Mutating a nanobody against an archaeal methyltransferase-like protein

The starting design was a 124-residue nanobody modelled against methyltransferase-like protein 5 from a Euryarchaeota archaeon. Every structure and binding outcome here was computed, and none was measured. Numbering runs sequentially along each chain, with no antibody scheme.

Target: MVDLGSGTGRLAIAAALLGADVTGYEIDSEAISISEKYSSQNNLDIKWINAAVEGIDTEFDTVIMNPPFGSQRPGADKIFLEKAMEIATNVWTIHLSETRKFIEKIIEKNNFHVIELYEFEYPLKNSMPFHSKKVSVENAILYHIASLPK

Starting nanobody: QVQLQESGGGLVQTGGSLRLSCKASGRTFSIAPMAWSRQAPGKQREFVASILWSGGTTYYSGSVKGRFTVSRDNAKETVYLQMNDLKPEDSAVYYCAAYLRSSSFFDRGPKYYWGRGTQVTVSS

Structure prediction before any mutation:
């Protein structure tokens, strides 16, 4: 199992606590340091790799990811999703609901199909400094996608 | 374990209609996503349609969109594929599939359970 764009390791660590053998890829070396600290504190033997996802040529059984949303990094959804479908046959990924048609088109073009779909509210961390306690939310979709066996 | 049995295949003229059925048995049908695939001679198996366990969300390949409809009846443990406006290129063995999680949450990803298939032949 691999976590693409693992960040501070939340998704990878959760997967490892449930018994998965996890590798995390992250380009930000400070995020990797935080991930290493958390995995050590939980006695987890997670392999952390400080690299961009574009260069990955190793195959995995499963990709898990919460990539940067396209509104935050243009083209990120496509880059991460296409890499995931290249290196694995089973993918769990989070994207904004507003991108659904675009995401589903990429999935179809790569001969993957949607197994399960879960809609949820994703809280935005960058709340305004105003005194409002309102949390800005986005509607997001957790996709479970897979390729058909040949 | 899930067992799948397709039916409703046969010979039909171009522009005709068929309805495929897939009877599923097993503990997990009501929570399992269901799919249809097809394989023509000398070609790879291709995705046709799927329906999520809730019955509200469906997906179609571009080649069948607007002509085929997938549905499910959870009480009968059956998934259907209504095929309208059939074309010779729709001729294939059609397979029903159920997607089930492995016994471990993170073990090797999903397992597909396939039916034996049913032949659809569309004549000119």
């Amino acid at each position: 199992m691999v976590d693409l764009g693992s960040g501070t390791g939340r998704l990878a660590i959760a997967a490892a606590l449930l018994g998965a053998d996890v590798t995390g890829y992250e380009i930000d070396s400070e995020a990797i340091s935080i991930s290493e600290k958390y995995s050590s504190q939980n006695n987890l033997d997670i392999k952390w790799i400080n690299a961009a996802v574009e260069g990955i040529d190793t195959e995995f059984d499963t990709v898990i990811m919460n990539p940067p949303f396209g509104s935050q990094r243009p083209g990120a959804d496509k880059i991460f999703l296409e890499k995931a479908m290249e290196i694995a046959t089973n993918v769990w990924t989070i994207h904004l609901s507003e991108t659904r048609k675009f995401i589903e088109k990429i999935i179809e073009k790569n001969n993957f199909h949607v197994i399960e779909l879960y809609e949820f509210e994703y809280p935005l961390k960058n709340s305004m400094p105003f005194h409002s306690k309102k949390v800005s939310v986005e509607n997001a979709i957790l996709y479970h996608i897979a390729s058909l066996p040949k | 374990q899930v067992q799948l049995q397709e039916s409703g295949g046969g010979l039909v003229q171009t522009g005709g209609s068929l309805r495929l059925s897939c009877k599923a048995s097993g503990r997990t049908f009501s929570i399992a996503p269901m799919a249809w695939s097809r394989q023509a001679p000398g070609k790879q198996r291709e995705f046709v349609a799927s329906i999520l366990w809730s019955g509200g969300t469906t997906y179609y390949s571009g080649s069948v969109k607007g002509r085929f409809t997938v549905s499910r009846d959870n009480a009968k443990e059956t998934v259907y594929l209504q095929m309208n406006d059939l074309k010779p290129e729709d001729s294939a063995v059609y397979y029903c599939a159920a997607y089930l999680r492995s016994s471990s949450f993170f073990d090797r990803g999903p397992k597909y359970y396939w039916g034996r298939g049913t032949q659809v032949t569309v004549s000119s």

The nanobody lay across the target strand running from H113 to Y118. Its P33, F47, L52 and Y99 rested on that strand, and its R101 formed a salt bridge with the target's E116. On one side, CDR2 reached a target helix through Y59. On the other, CDR3 placed F106 in a largely nonpolar patch around the target's L18. This design was the first template, meaning the best design so far, from which each mutant was made and against which it was judged.

With Y59R+F106Y, predicted binding dropped. In CDR2, Y59 had hydrogen bonded to the target's R100 and E104 and leaned on V114, while F106 had met the target's M1, A15, L18 and A20. The mutant could not be placed reliably. An arginine near the target's R100 or a hydroxyl in the greasy patch could each have been unwelcome.

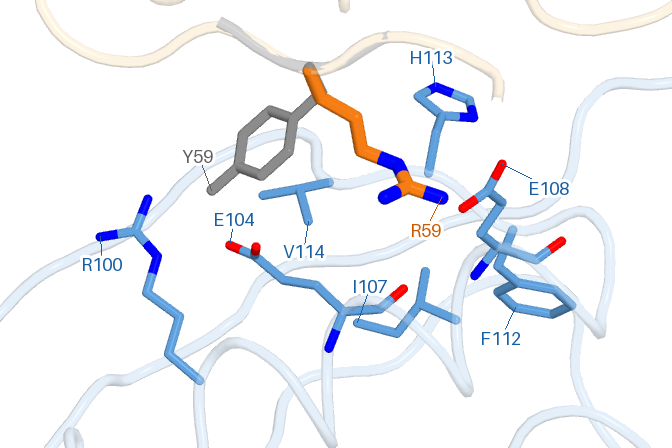
Y59R near the target's R100, E104 and V114, with the old side chain gray, the new one orange and target residues blue. These views use one predicted model apiece and draw its polar contacts as dashes; a bond that most other predictions lack is treated as absent in the text.

Next to the template, G109D was predicted to bind worse. This CDR3 glycine had only grazed the target's T62 and N90, and the aspartate left the pose uncertain. The loop may need glycine's flexibility, or have little room for a charged side chain.

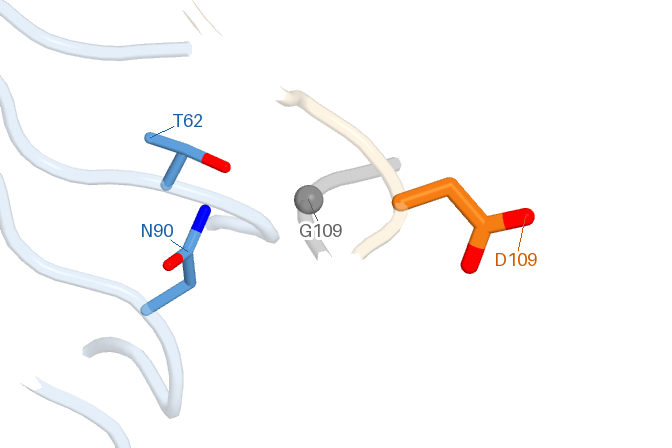
G109D beside the target's T62 and N90.

Y59F+F106A left the modelled hold on the target about as it was. The mutations removed the hydroxyl that had bonded to the target's R100 and E104, and the ring that had sat against its L18. With no dependable pose, however, the tie was weak evidence that either was dispensable.

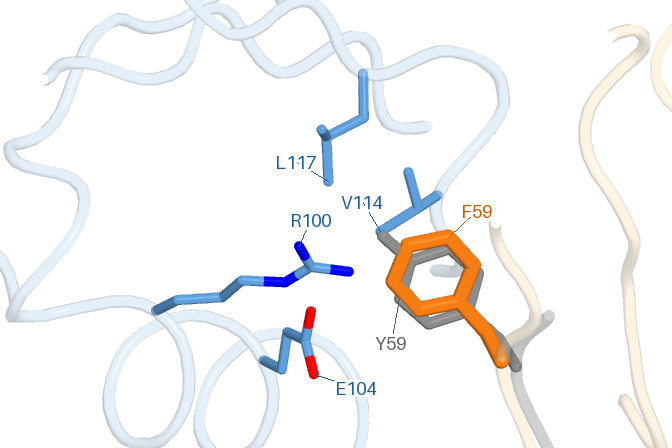
Y59F with the target's R100, E104, V114 and L117.

G55T+F105P improved predicted binding greatly and became the template. Position 55 in CDR2 made no lasting contact before or after. In CDR3, F105 had made none either, but P105 settled against the target's W92. Nearby in CDR2, S54 gained a hydrogen bond to the target's E116, while Y59 lost its bond to R100. Proline stacks well on aromatic rings and may have stiffened the loop, though the threonine could also have contributed.

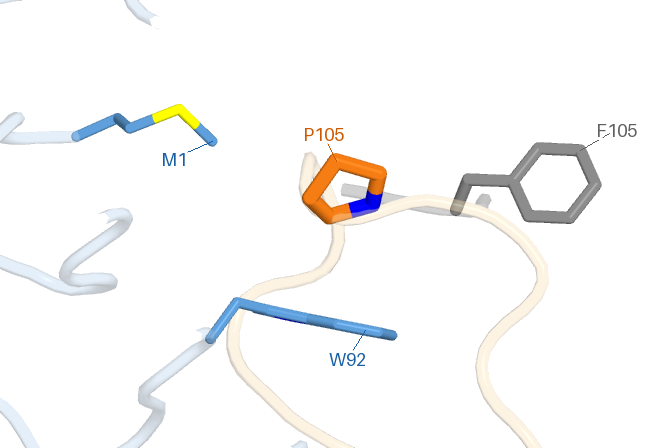
F105P near the target's M1 and W92.

Given S102Y+P105F, the nanobody was expected to bind far worse. Both CDR3 residues had rested on the target's W92, and no convincing pose remained with aromatic rings in their place. The replacements may have crowded the tryptophan, or the loop may have missed its proline.

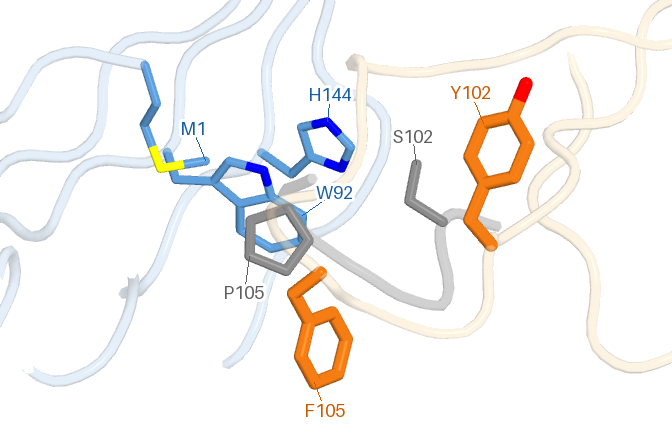
S102Y+P105F with the target's M1, W92 and H144.

P33W+Y112M badly underperformed the template in predicted binding. P33 in CDR1 had touched the target's I115, and Y112 in CDR3 had lain against its P149. The mutant's position was unresolved. A rigid tryptophan may have been too bulky beside the strand, but its effect could not be separated from the methionine's.

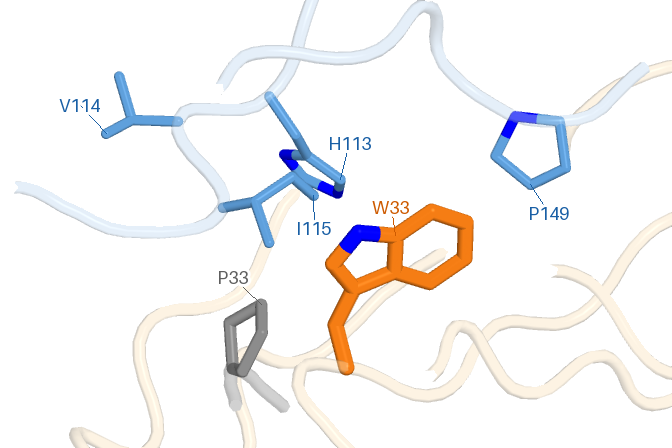
P33W beside the target's H113, V114, I115 and P149.

With A32L+L52Y, modelled binding fell steeply. A32 in CDR1 had contacted the target's I115, and L52 in CDR2 its V114 and L117. Both mutations added bulk against the same strand, which might explain why no trustworthy pose emerged.

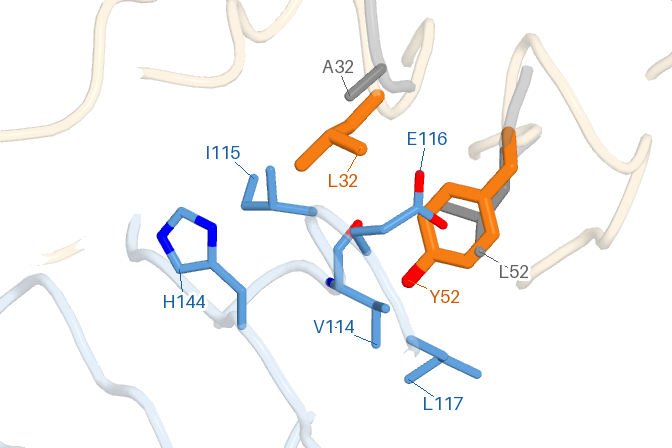
A32L+L52Y along the target's V114 to L117, with H144 also drawn.

Compared with the template, S104R was predicted to bind worse. Neither residue held a steady target contact at this CDR3 position, yet the pose shifted. The nanobody's P105 left the target's W92 and its P110 left H144, despite new contacts elsewhere. The long, charged side chain probably acted indirectly, by unsettling the loop.

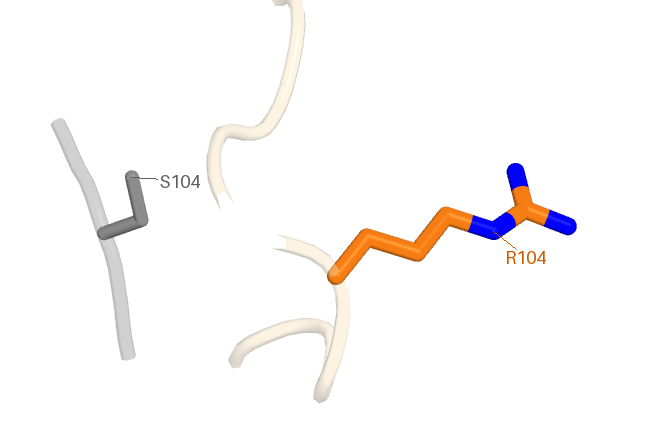
S104R, with no target residue close enough to be drawn.

L52V+G109S loosened the predicted hold. The shorter V52 kept the target's V114 but traded L117 for E116, and S109 lost the glycine's faint touch on the target's N90. Next door, P110 came away from the target's I115, H144 and A146. That loss may have outweighed the hydrogen bonds CDR3 gained to the target's Y118 and W92.

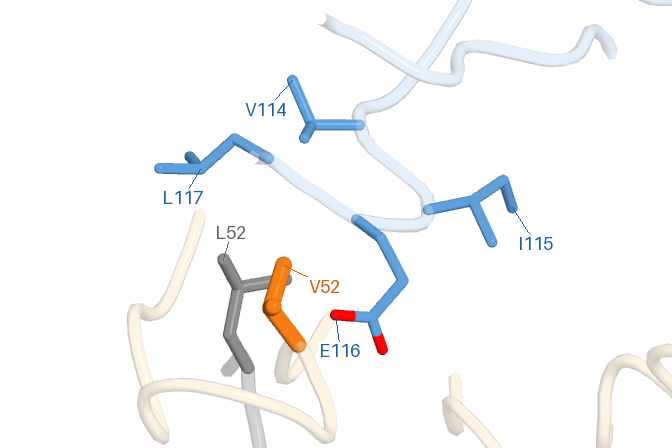
L52V with the target's V114, I115, E116 and L117.

P105W+F106M reduced predicted binding. W105 spread across the target's M1, A15, L18, I64 and W92, taking over much of the patch F106 had occupied, while M106 reached only L18 and G19. Wider coverage by one residue apparently did not make up for losing the proline, the phenylalanine or both.

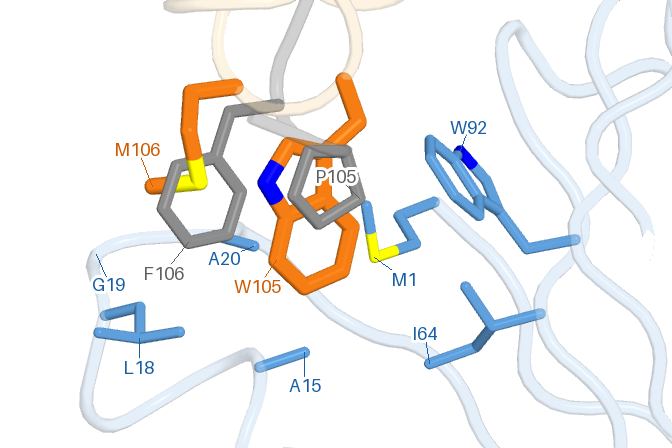
P105W+F106M among the target's M1, A15, L18, G19, A20, I64 and W92.

Given P33M, the nanobody was expected to bind better, and this mutant became the template. Methionine touched the target's I115, as proline had, and its flexible, nonpolar chain plausibly fitted more snugly. The nanobody's A32 gained contact with the target's E116, and L52 with I115 and E116. The gain came despite losing the S54 hydrogen bond, the G62 backbone bond to the target's E108, and the contact between P105 and the target's W92.

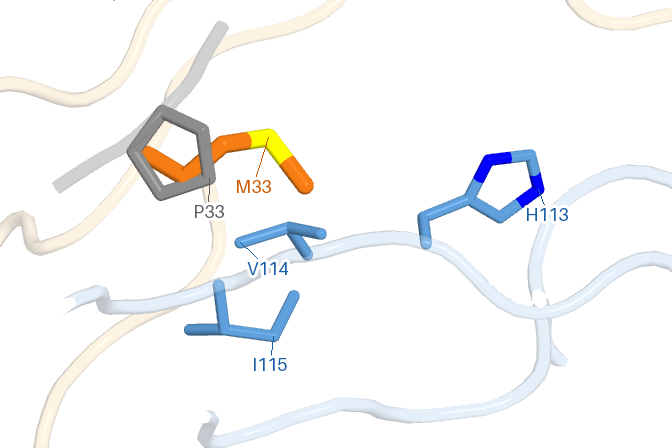
P33M beside the target's H113, V114 and I115.

D107G roughly matched the template in modelled binding and was not kept. The CDR3 aspartate had no stable partner, and glycine merely brushed the target's T62 and N90. The nanobody's P110 picked up the target's H144 and A146 as Y99 let them go, which looked like an even trade.

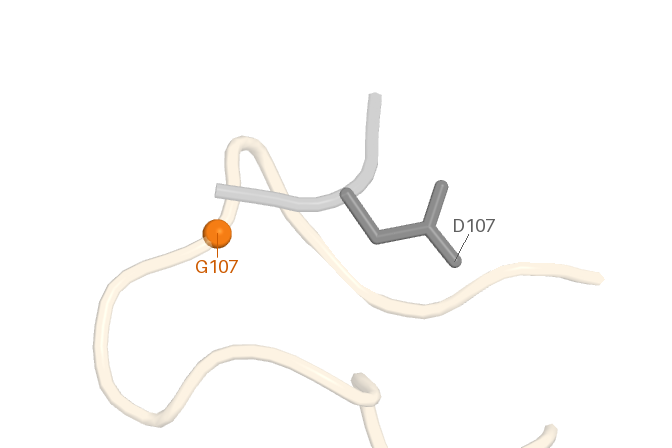
D107G, with no target residue near enough to appear.

With R108S, predicted binding held steady. R108 in CDR3 had formed a salt bridge with the target's D61, and serine put nothing in its place. The bridge seemed to be worth little, as is common for charge pairs exposed to water.

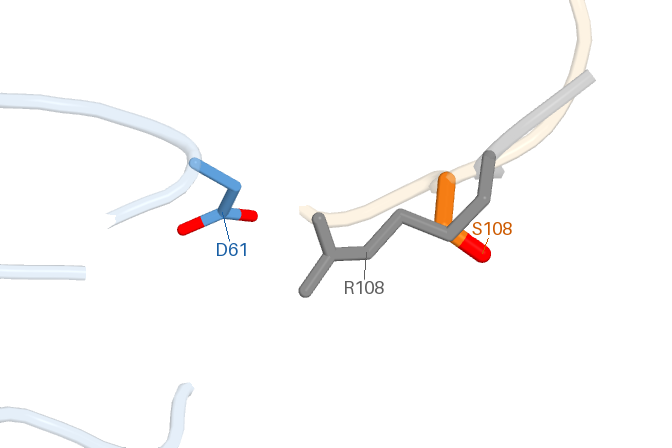
R108S near the target's D61.

Set beside the template, R108Y was predicted to bind about equally well. Tyrosine lay against the target's D61 in place of the salt bridge, further suggesting that positive charge was unnecessary here. The template kept its arginine.

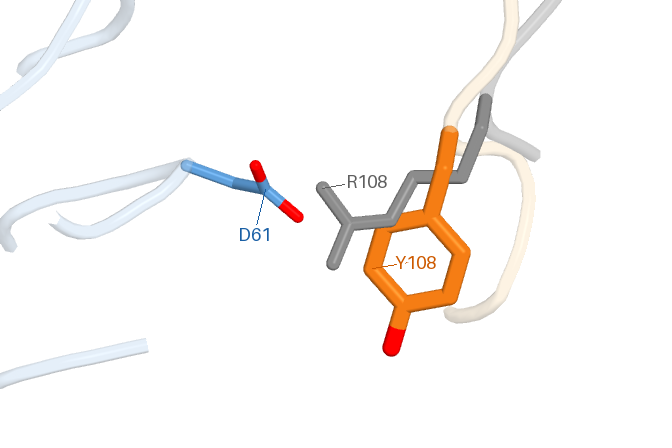
R108Y near the target's D61.

A32L left the modelled hold essentially unchanged and was not carried forward. Leucine added the target's I115 to alanine's contact with E116, while the nanobody's R101 lost touch with E116. This tolerance pointed to L52Y as the likelier problem in the earlier pair, although the template had since changed.

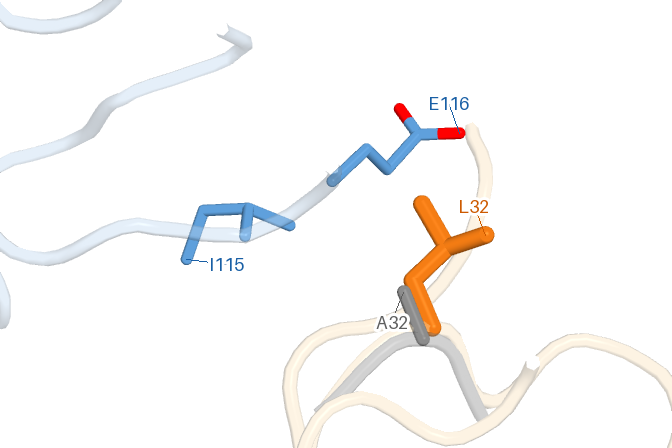
A32L with the target's I115 and E116.

R108H+Y112S improved predicted binding and became the template. Position 108 exchanged its salt bridge for a backbone hydrogen bond to the target's N90. Y112 had covered the target's L148 and P149, whereas serine only skimmed P149. The pose shifted, bringing the nanobody's Y99 onto the target's L148 and S102 onto W92, and letting S104 hydrogen bond to the backbone of L18. Y99 gave up the target's N90 and H144. Removing the tyrosine may have made room for this rearrangement, but neither mutation was tried alone.

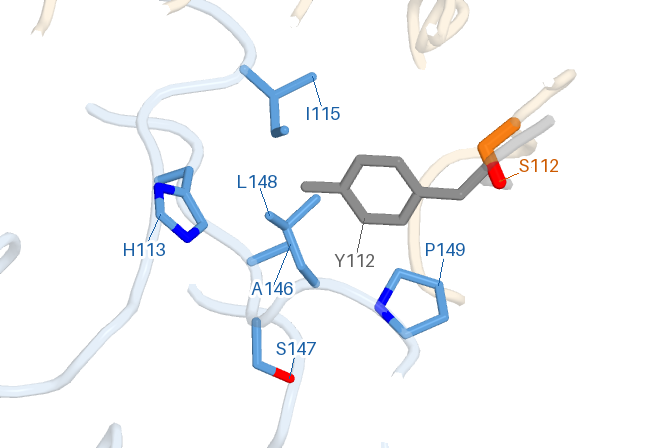
Y112S near the target's H113, I115, A146, L148 and P149.

Given M33V+G109H, the nanobody was expected to bind far worse. V33 still touched the target's I115, and H109 met its T89 in place of glycine's slight contact with N90. The nanobody lost its A32 contact with E116, its Y99 contact with L148 and its S104 bond to L18. Valine's shorter reach may have mattered, and every mutant that replaced G109 had now fared worse.

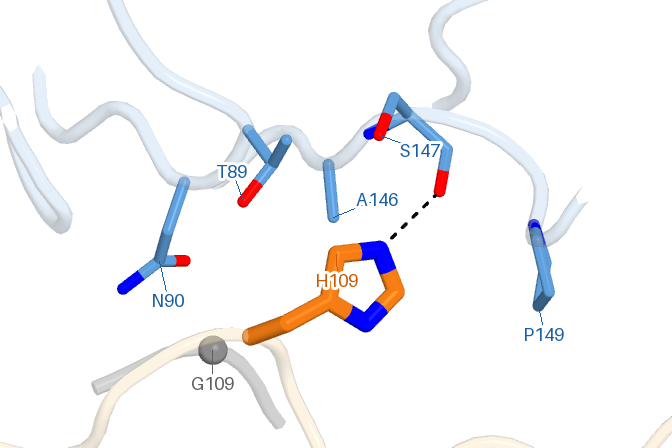
G109H with the target's T89, N90, A146, S147 and P149.

The best design overall carried P33M+G55T+F105P+R108H+Y112S. It had a confidently modelled interface and was predicted to bind far better than the start.

Final nanobody: QVQLQESGGGLVQTGGSLRLSCKASGRTFSIAMMAWSRQAPGKQREFVASILWSTGTTYYSGSVKGRFTVSRDNAKETVYLQMNDLKPEDSAVYYCAAYLRSSSPFDHGPKSYWGRGTQVTVSS

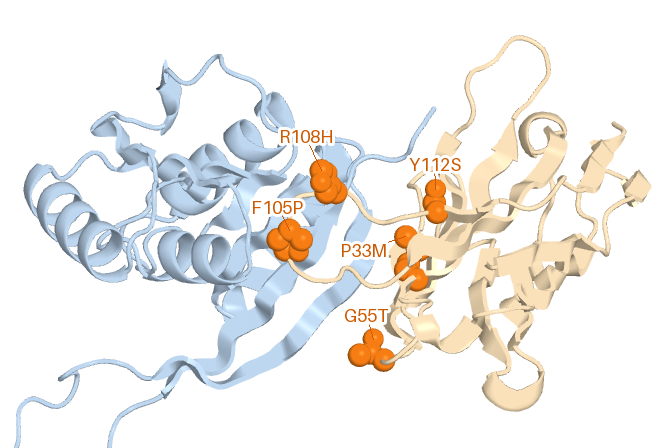
The final complex, with the target pale blue, the nanobody pale orange and side chains that differ from the start as orange spheres.

For this target, the predictions favored nonpolar coverage of the strand around V114 and I115, supplied by the nanobody's M33, L52, Y99 and P110. Methionine at 33 was the only gain traced to a single mutation, and leucine appeared to be a suitable size at 52. The favored CDR3 set a compact P105 against the target's G19 and A20, an aromatic F106 against its L18 and W92, and small serines at 102 and 104. At the edge, the nanobody's Y59 hydrogen bonded to the target's E104, while framework residues F47, Q44 and K65 met H113, K150 and E108, respectively.

The predictions also favored keeping glycine at nanobody position 109 and pairing histidine at 108 with a small residue at 112, with no evident need for a salt bridge to the target's D61. They argued against arginine at 104 and, less firmly because these came in pairs, against large aromatics at 33, 52, 102 and 105.